Researcher: How can a small helical protein grip a surface that mixes aromatic rings, polar side chains and loop backbone, when every polar group it buries must trade water for a new partner? The target is a DUF2255 family protein from Bacteroidota.

Target sequence: MNPMKQQQFPADFIEYLRSYTLVGVKGGTARETFLNIWMVEVAGRVFARSWAKSNKSWFTAFLEEGAGQLQYGQRVLNVRGVQTHDAELNLLIDDAYKAKYTQEHNLPYVAGITQPEYHYYTMEFIFDGLPA

Starting minibinder: MDLEKAYEEVVNVYKNSKNHMIVVELFGEIVEDIEKDGDLNEEEKKFLKKIKKLLKKLWDIVMKNEDEDVDDEVEEIIEEIFENLKKFEKARKR

Predicted complex (target, then binder):
């Protein structure tokens, strides 16, 4: 039994993720601006981690409202956010960060965001259609 | 690089953009171009060192900013970088 069917992200978004370091994120419906954050892909699934520094973050907004938007270039996607608790998946996400952000000035932040404590602050984004 | 023109571009982006990563990138380009010129006097080196330290701090804040609201510290650091760029320019004229 497969009780859930997820829509795939547009191919040009996945290609964008593989080519660019930053994606815009906006959690919930009340926010006015996209914040540029790190974002990674594992086998077509899309993730980001919060630094857990604020209770007014994009991460908190997705926890409270379940929905938001991603921006890449001039394009916008509707998404849902689901907090990830799968330990094996979190190790793959660690590897994705390490593979993507390889410039010397990024290495301290990669080392930071791949610490085990940040596994709890991992969001999966699920494609939820194009804006109206 | 024409520092006055580069300064004006950063000011314009700063005034009109809520995405501070572009501001950080532009400051980084200014620093890189200054270092490529090479021929710096002692005062120029002093101000460039301060600018680089401030820019590293700004990177850290901008990377970890997850709120819609701009951190007040970001604006303070940007202003301090502008001040040190002005001092750098004055030292260059000697």
């Amino acid at each position: 039994m497969n009780p859930m069917k997820q829509q795939q992200f547009p191919a040009d978004f996945i290609e964008y993720l593989r080519s660019y370091t930053l994606v815009g994120v906006k959690g919930g419906t009340a926010r006015e601006t996209f914040l540029n954050i790190w974002m990674v892909e594992v086998a077509g699934r899309v993730f980001a981690r919060s630094w857990a520094k604020s209770n007014k973050s994009w991460f908190t907004a997705f926890l409270e409202e379940g929905a938001g938007q991603l921006q890449y270039g001039q394009r916008v996607l509707n998404v849902r956010g689901v907090q990830t608790h799968d330990a094996e998946l979190n190790l793959l996400i660690d590897d994705a960060y390490k593979a993507k952000y390889t410039q010397e000035h990024n290495l301290p932040y990669v080392a930071g965001i791949t610490q085990p404590e940040y596994h709890y602050y991992t969001m999966e984004f699920i494609f939820d259609g194009l804006p109206a | 690089m024409d520092l006055e023109k580069a300064y004006e571009e950063v000011v314009n982006v700063y005034k009109n953009s809520k995405n501070h990563m572009i501001v950080v990138e532009l400051f980084g380009e200014i620093v890189e171009d200054i270092e490529k010129d090479g021929d710096l006097n002692e005062e120029e080196k002093k101000f460039l060192k301060k600018i680089k330290k401030l820019l590293k701090k700004l990177w850290d804040i901008v990377m970890k900013n997850e709120d819609e609201d701009v951190d007040d510290e970001v604006e303070e650091i940007i202003e301090e970088i502008f001040e040190n760029l002005k001092k750098f320019e004055k030292a260059r004229k000697r």

Modeller: All the structures and outcomes here are computed predictions, untested by experiment. The binder meets the target with its second and third helices and adjoining loops. Each step mutates the best design so far.

Researcher: Would p.Glu68Lys, in the loop after helix 3, make the binder better?

Modeller: Probably not; the prediction is far worse. Glu68 lies against the target's Arg31 and hydrogen-bonds to the backbone of its Glu32. With lysine, no reliable pose emerges. A positive charge beside that arginine may be unwelcome, so we keep the starting design.

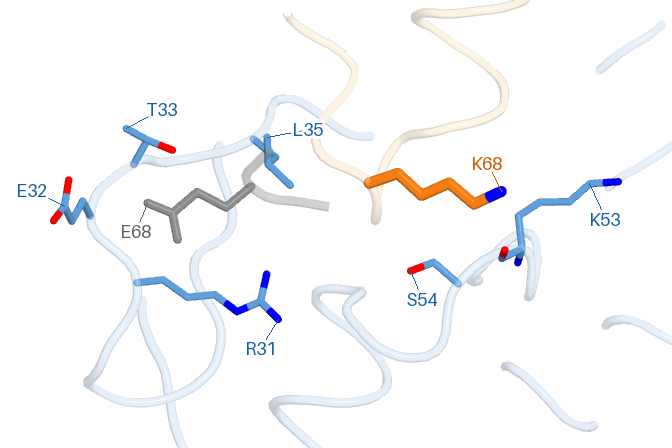
p.Glu68Lys overlaid on the earlier pose near target Arg31 and Glu32, with the old side chain gray, the new one orange and target residues blue. Throughout, dashed lines are the polar contacts of just the one model drawn; only those that persist from model to model count as bonds in the text.

Researcher: Is the p.Glu32Asp variant, on helix 2, a poorer binder?

Modeller: No, it is predicted to bind better, and we carry it forward. The glutamate has no consistent partner. Aspartate nestles against the target's Glu104 and His105, hydrogen-bonding to both backbones and the histidine side chain. The shorter arm seems to put the same charge at a more suitable distance.

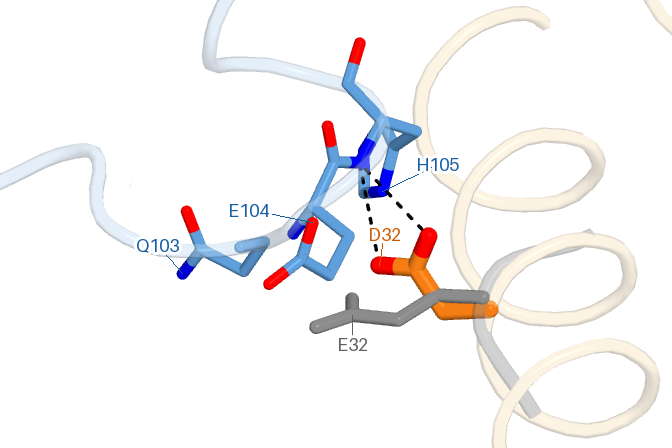
p.Glu32Asp beside target Gln103, Glu104 and His105.

Researcher: Do p.Trp59Met and p.Met63Phe, on helix 3, give the target a stronger partner?

Modeller: Yes, a stronger one in the prediction, and both stay. Trp59 contacts the target's Trp38, Trp51 and Tyr109, while Met63 reaches only Trp51. Afterwards Phe63 covers all three rings, Met59 rests on His105 and Tyr109, and the binder's Asp60 hydrogen-bonds to Tyr109. The aromatic ring may fit better one turn along, though the two mutations' effects cannot be separated.

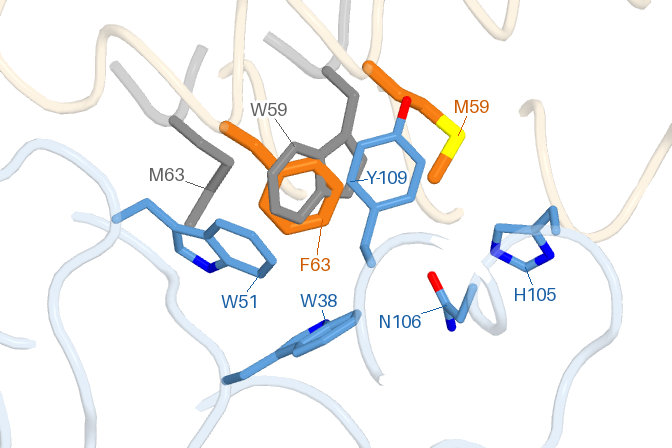
p.Trp59Met and p.Met63Phe among target Trp38, Trp51, His105 and Tyr109.

Researcher: Would p.Asn19Ser, p.Glu29Asn and p.Glu68Gly together compromise the binder's hold?

Modeller: Unlikely; the hold is predicted to tighten, making this the best design so far. Loop residue 19 goes from leaning on the target's Asn36 to hydrogen-bonding with it. Position 29 stays marginal, and 68 now has no regular contact as either residue. The binder's Lys64 gains contacts while its Asp67 loses a salt bridge to target Arg31. No single mutation can take the credit.

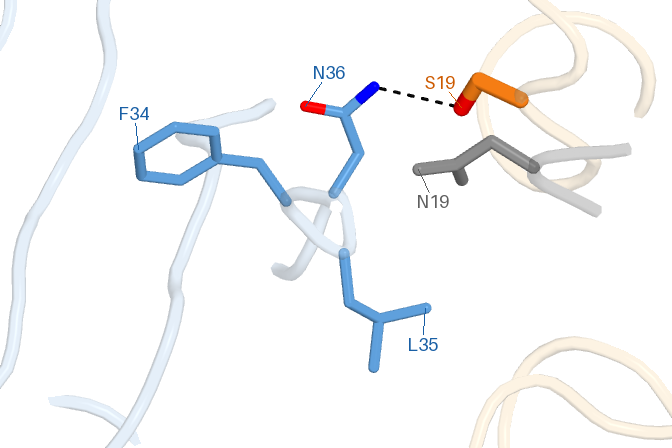
p.Asn19Ser near target Phe34, Leu35 and Asn36.

Researcher: Does p.Asn29Thr, on helix 2, tend to improve or spoil binding?

Modeller: It seems to do neither in the prediction, so Asn29 stays. Asparagine skims the target's Gln103 and His105, and threonine skims only His105. So peripheral a position probably has little to gain or lose from this swap.

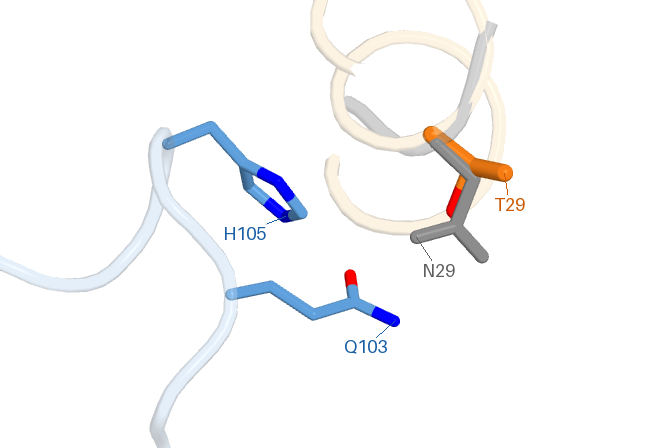
p.Asn29Thr beside target Gln103 and His105.

Researcher: Would p.Glu25Met on helix 2, with p.Asp60Met on helix 3, make the binder better?

Modeller: Probably not; the pair is predicted to be far worse and is dropped. Glu25 hydrogen-bonds to the target's Thr21, and Asp60 to its Tyr109. Methionine keeps neither bond, and the binder's Asp32 also lets go of target Glu104. Those hydroxyl-bearing target residues plausibly favor polar partners, though either mutation could dominate.

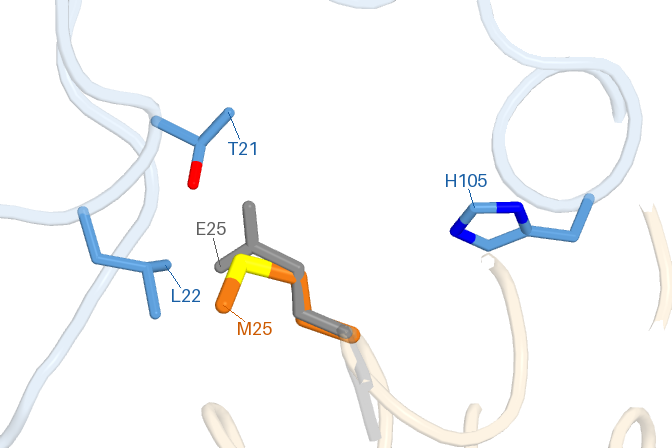
p.Glu25Met near target Thr21, Leu22 and His105.

Researcher: Is the variant with p.Ser19Gly, p.Glu25Ile and p.Gly28Val a poorer binder?

Modeller: Yes, far poorer by prediction, and we discard it. The original residues hydrogen-bond to the target's Asn36, Thr21 and His105 respectively, Gly28 through its backbone. The variant has no dependable pose to inspect. Two polar side chains are gone, and valine may crowd a close helix approach, but the cause remains uncertain.

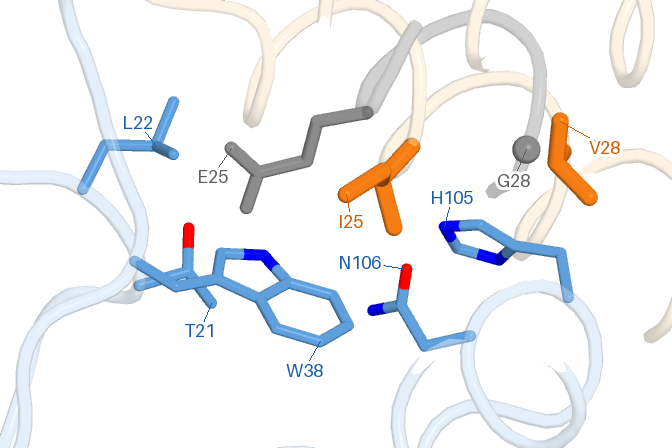
p.Glu25Ile and p.Gly28Val overlaid on the earlier pose near target Thr21, Leu22 and His105.

Researcher: Does p.Phe63Leu give the target a stronger partner?

Modeller: No, a weaker one is predicted, so Phe63 stays. Leucine keeps the target's Trp51 and Tyr109 but misses Trp38, while the binder's Met59 trades His105 for that tryptophan. This lone mutation suggests that hydrophobicity is not enough: phenylalanine's broad ring spans the aromatic patch better.

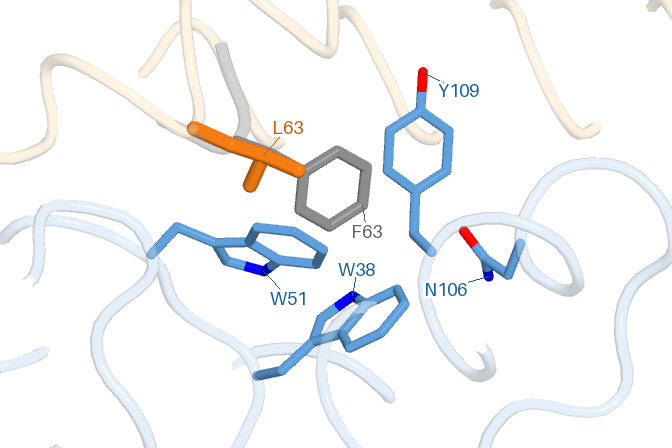
p.Phe63Leu among target Trp38, Trp51 and Tyr109.

Researcher: Would p.Val24Leu on helix 2 and p.Lys64Ser on helix 3 compromise the hold?

Modeller: Yes, severely in the prediction, and neither is kept. Position 24 only grazes the target's His105 either way. Lys64 lies along the target's Trp51 and Lys53, packing that short serine cannot reproduce, and the binder's Glu66 loses its backbone bond to target Trp58. The loop may be disturbed, but leucine's share is unknown.

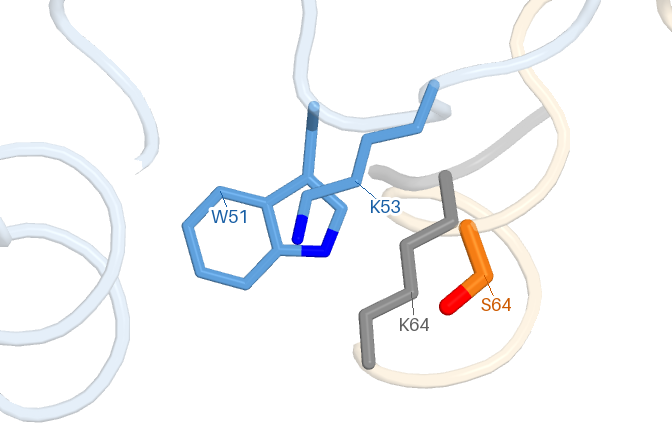
p.Lys64Ser beside target Trp51 and Lys53.

Researcher: Do p.Gly28Glu and p.Glu66Ala tend to improve or spoil binding?

Modeller: They are predicted to spoil it badly and are set aside. Glu66, in the loop after helix 3, hydrogen-bonds to the target's Ser50, Trp58 and Trp51 backbone. Alanine loses that network and only brushes Leu35. Glu28 presses on target His105 without glycine's backbone bond, and the binder shifts. Both parts of the interface change, so either could be responsible.

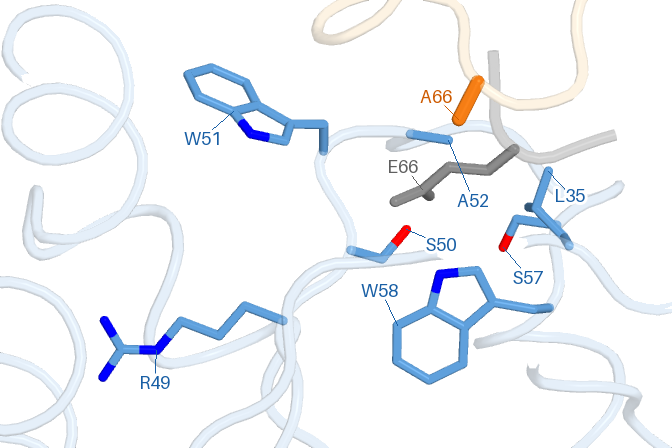
p.Glu66Ala near target Leu35, Ser50, Trp51 and Trp58.

Researcher: Would p.Ile22Ala and p.Glu25Asp, both on helix 2, make the binder better?

Modeller: Probably not; predicted binding looks unchanged, and we keep neither. Position 22 hardly reaches the target before or after. Asp25 gives up glutamate's packing against target Thr21 but retains the hydrogen bond, which suggests the polar contact matters more than chain length.

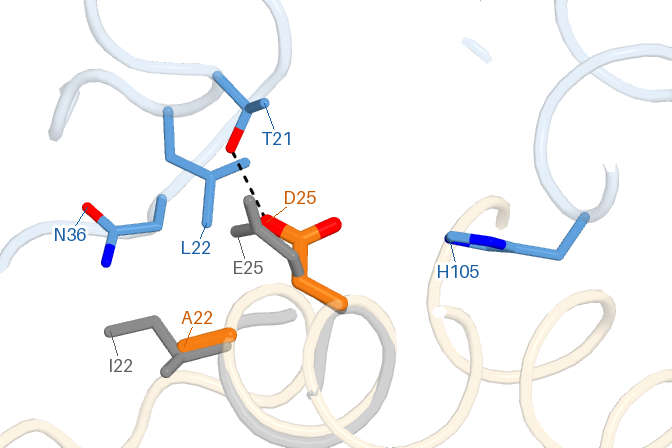
p.Ile22Ala and p.Glu25Asp near target Thr21, Leu22 and Asn36.

Researcher: Is the variant with p.Leu55Phe and p.Lys56Asn, on helix 3, a poorer binder?

Modeller: Yes, it is modelled as poorer and goes no further. Phe55 settles against the target's His105, which leucine only skims. However, the backbone hydrogen bond from binder position 56 to target Tyr109 disappears, although Asp60 gains one. Asparagine has the same backbone atoms as lysine, so a small helix displacement from either mutation is plausible.

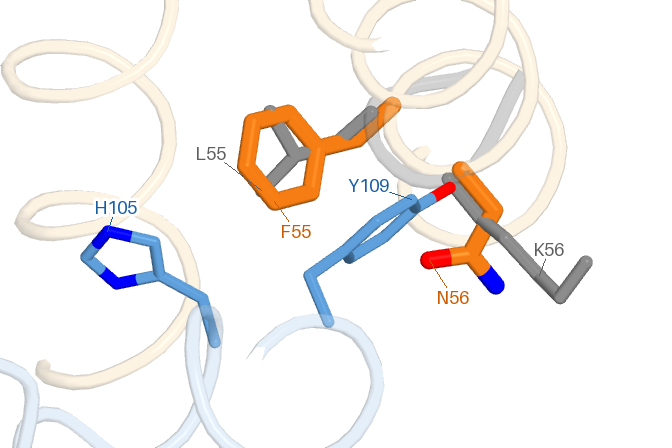
p.Leu55Phe and p.Lys56Asn beside target His105 and Tyr109.

Researcher: Do p.Lys56Arg, p.Phe63Tyr and p.Glu66Lys give the target a stronger partner?

Modeller: No, a far weaker one is predicted, with no trustworthy pose, so none is adopted. They alter the residue bonded to target Tyr109, the ring in the aromatic patch and the loop's carboxylate. Lysine's side chain cannot accept hydrogen bonds as Glu66 does, making it a suspect, but tyrosine's extra hydroxyl or the arginine could contribute.

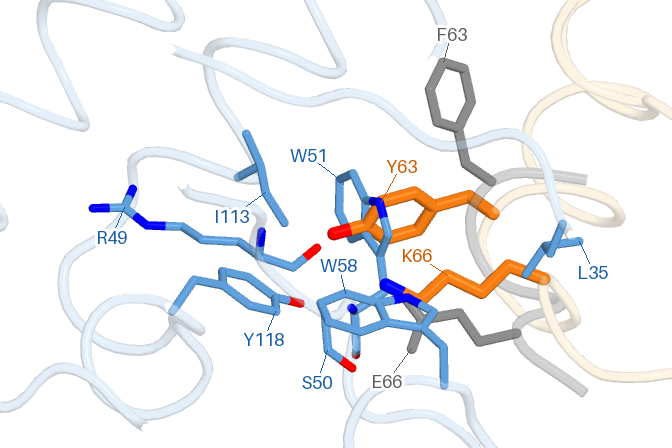
p.Phe63Tyr and p.Glu66Lys overlaid on the earlier pose near target Arg49, Ser50, Trp51 and Trp58.

Researcher: Would p.Glu25Tyr, p.Gly28His and p.Glu66Tyr compromise the hold?

Modeller: Yes, the predicted loss is large, and we leave them out. Tyr25 swaps the Thr21 bond for bonds to the target's Trp38 and Asn106. His28 packs against target His105 without the backbone bond, and Tyr66 finds nonpolar contacts, including Leu35 and Ile37, but no hydrogen bonds. The binder's Asp32 also loses its backbone partners. The added bulk apparently fails to repay the lost polar contacts.

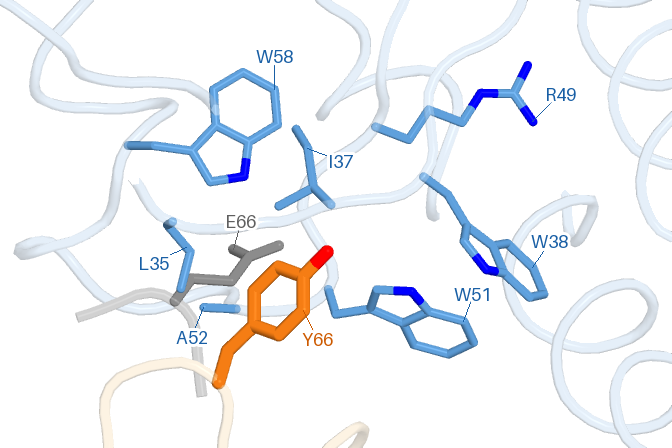
p.Glu66Tyr among target Leu35, Ile37, Trp51 and Ala52.

Researcher: Do p.Asp60Tyr, p.Phe63Met and p.Glu66Ala tend to improve or spoil binding?

Modeller: They spoil predicted binding greatly and are not retained. Met63 still reaches all three target rings, but Tyr60 loses aspartate's bond to target Tyr109, and Ala66 abandons the loop network. The pose moves, as it does in the other step containing Ala66, which implicates that mutation without isolating it.

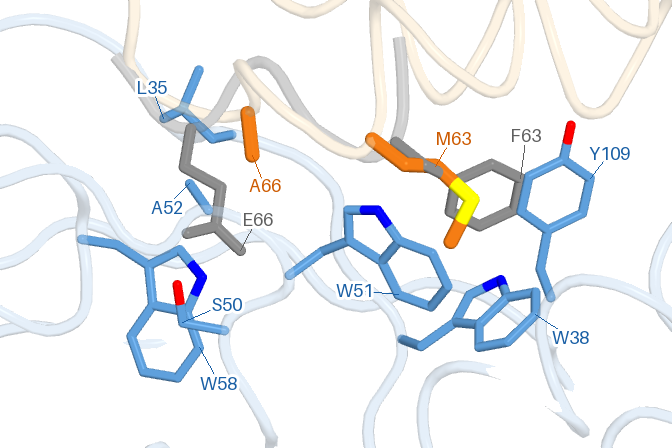
p.Phe63Met and p.Glu66Ala near target Trp38, Ser50, Trp51, Trp58 and Tyr109.

Researcher: Would p.Ser19Asp make the binder better?

Modeller: Probably, yes; predicted binding improves, and this becomes the best design so far. Both residues hydrogen-bond to the target's Asn36, though a carboxylate may be the stronger acceptor for its amide. Elsewhere, the binder's Glu66 adds contact with target Leu35 and a bond to the Ala52 backbone, while its Lys64 disengages. The contacts alone do not settle the reason.

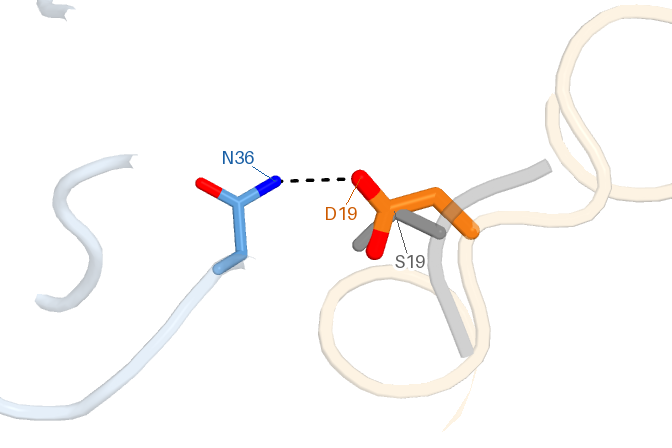
p.Ser19Asp beside target Asn36.

Researcher: Is the p.Glu66Ser variant a poorer binder?

Modeller: Yes, it is predicted to be poorer, so Glu66 stays. Serine loses the bonds to the target's Ser50, Trp51, Ala52 and Trp58, and the binder's neighboring Asp67 also loses contacts. Here position 66 changes alone, and a short hydroxyl side chain appears unable to replace glutamate's reach and charge.

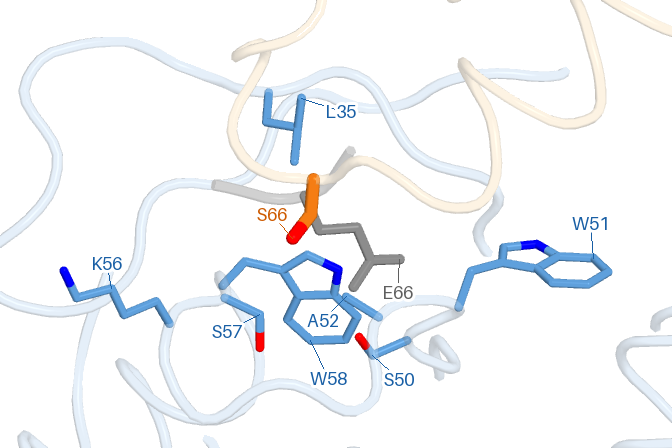
p.Glu66Ser near target Ser50, Trp51, Ala52 and Trp58.

Researcher: Does p.Met59Phe give the target a stronger partner?

Modeller: No, the prediction is for a weaker one, and Met59 stays. Both side chains pack against the target's His105 and Tyr109, so local contacts do not explain it. The binder's Lys64 regains its contacts, but its Glu66 loses target Leu35 and Ala52. Flexible methionine may let the helix seat better than a rigid ring does.

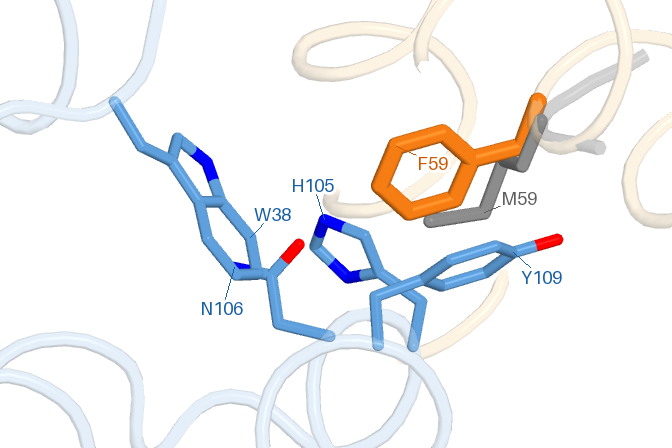
p.Met59Phe near target Trp38, His105 and Tyr109.

Researcher: Which design comes out best overall?

Modeller: The one carrying p.Asn19Asp, p.Glu29Asn, p.Glu32Asp, p.Trp59Met, p.Met63Phe and p.Glu68Gly. It is predicted to bind far better than the start, with a confidently modelled interface.

Final sequence: MDLEKAYEEVVNVYKNSKDHMIVVELFGNIVDDIEKDGDLNEEEKKFLKKIKKLLKKLMDIVFKNEDGDVDDEVEEIIEEIFENLKKFEKARKR

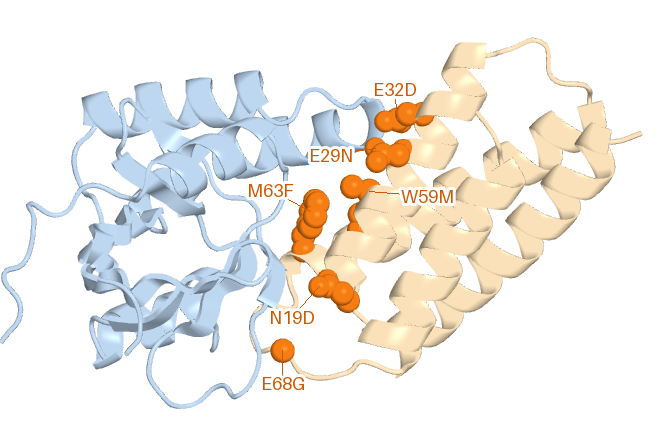
The final complex, with the target pale blue, the binder pale orange and side chains that differ from the start as orange spheres.

Researcher: What does this target want from a binder?

Modeller: The predictions favor nonpolar packing surrounded by well-placed acidic side chains. The binder's Phe63 spans target Trp38, Trp51 and Tyr109, with flexible Met59 alongside and Met21 against target Leu22, Asn36 and Trp38.

Around them, the binder's Glu66 reaches the target's Ser50 to Trp58 stretch, Asp32 grips Glu104 and His105, and Asp19 pairs with Asn36. An acid of either length at binder position 25 serves target Thr21, and Asp60 meets Tyr109. Glycine at 28 appears to allow a close approach to His105, although the evidence for 25, 28 and 60 comes only from combined mutations.

The predictions argue against shortening Glu66, shrinking Phe63 to leucine, putting phenylalanine at 59 beside Phe63, or placing lysine at 68 near target Arg31. They also discourage trading the polar contacts for hydrophobic bulk.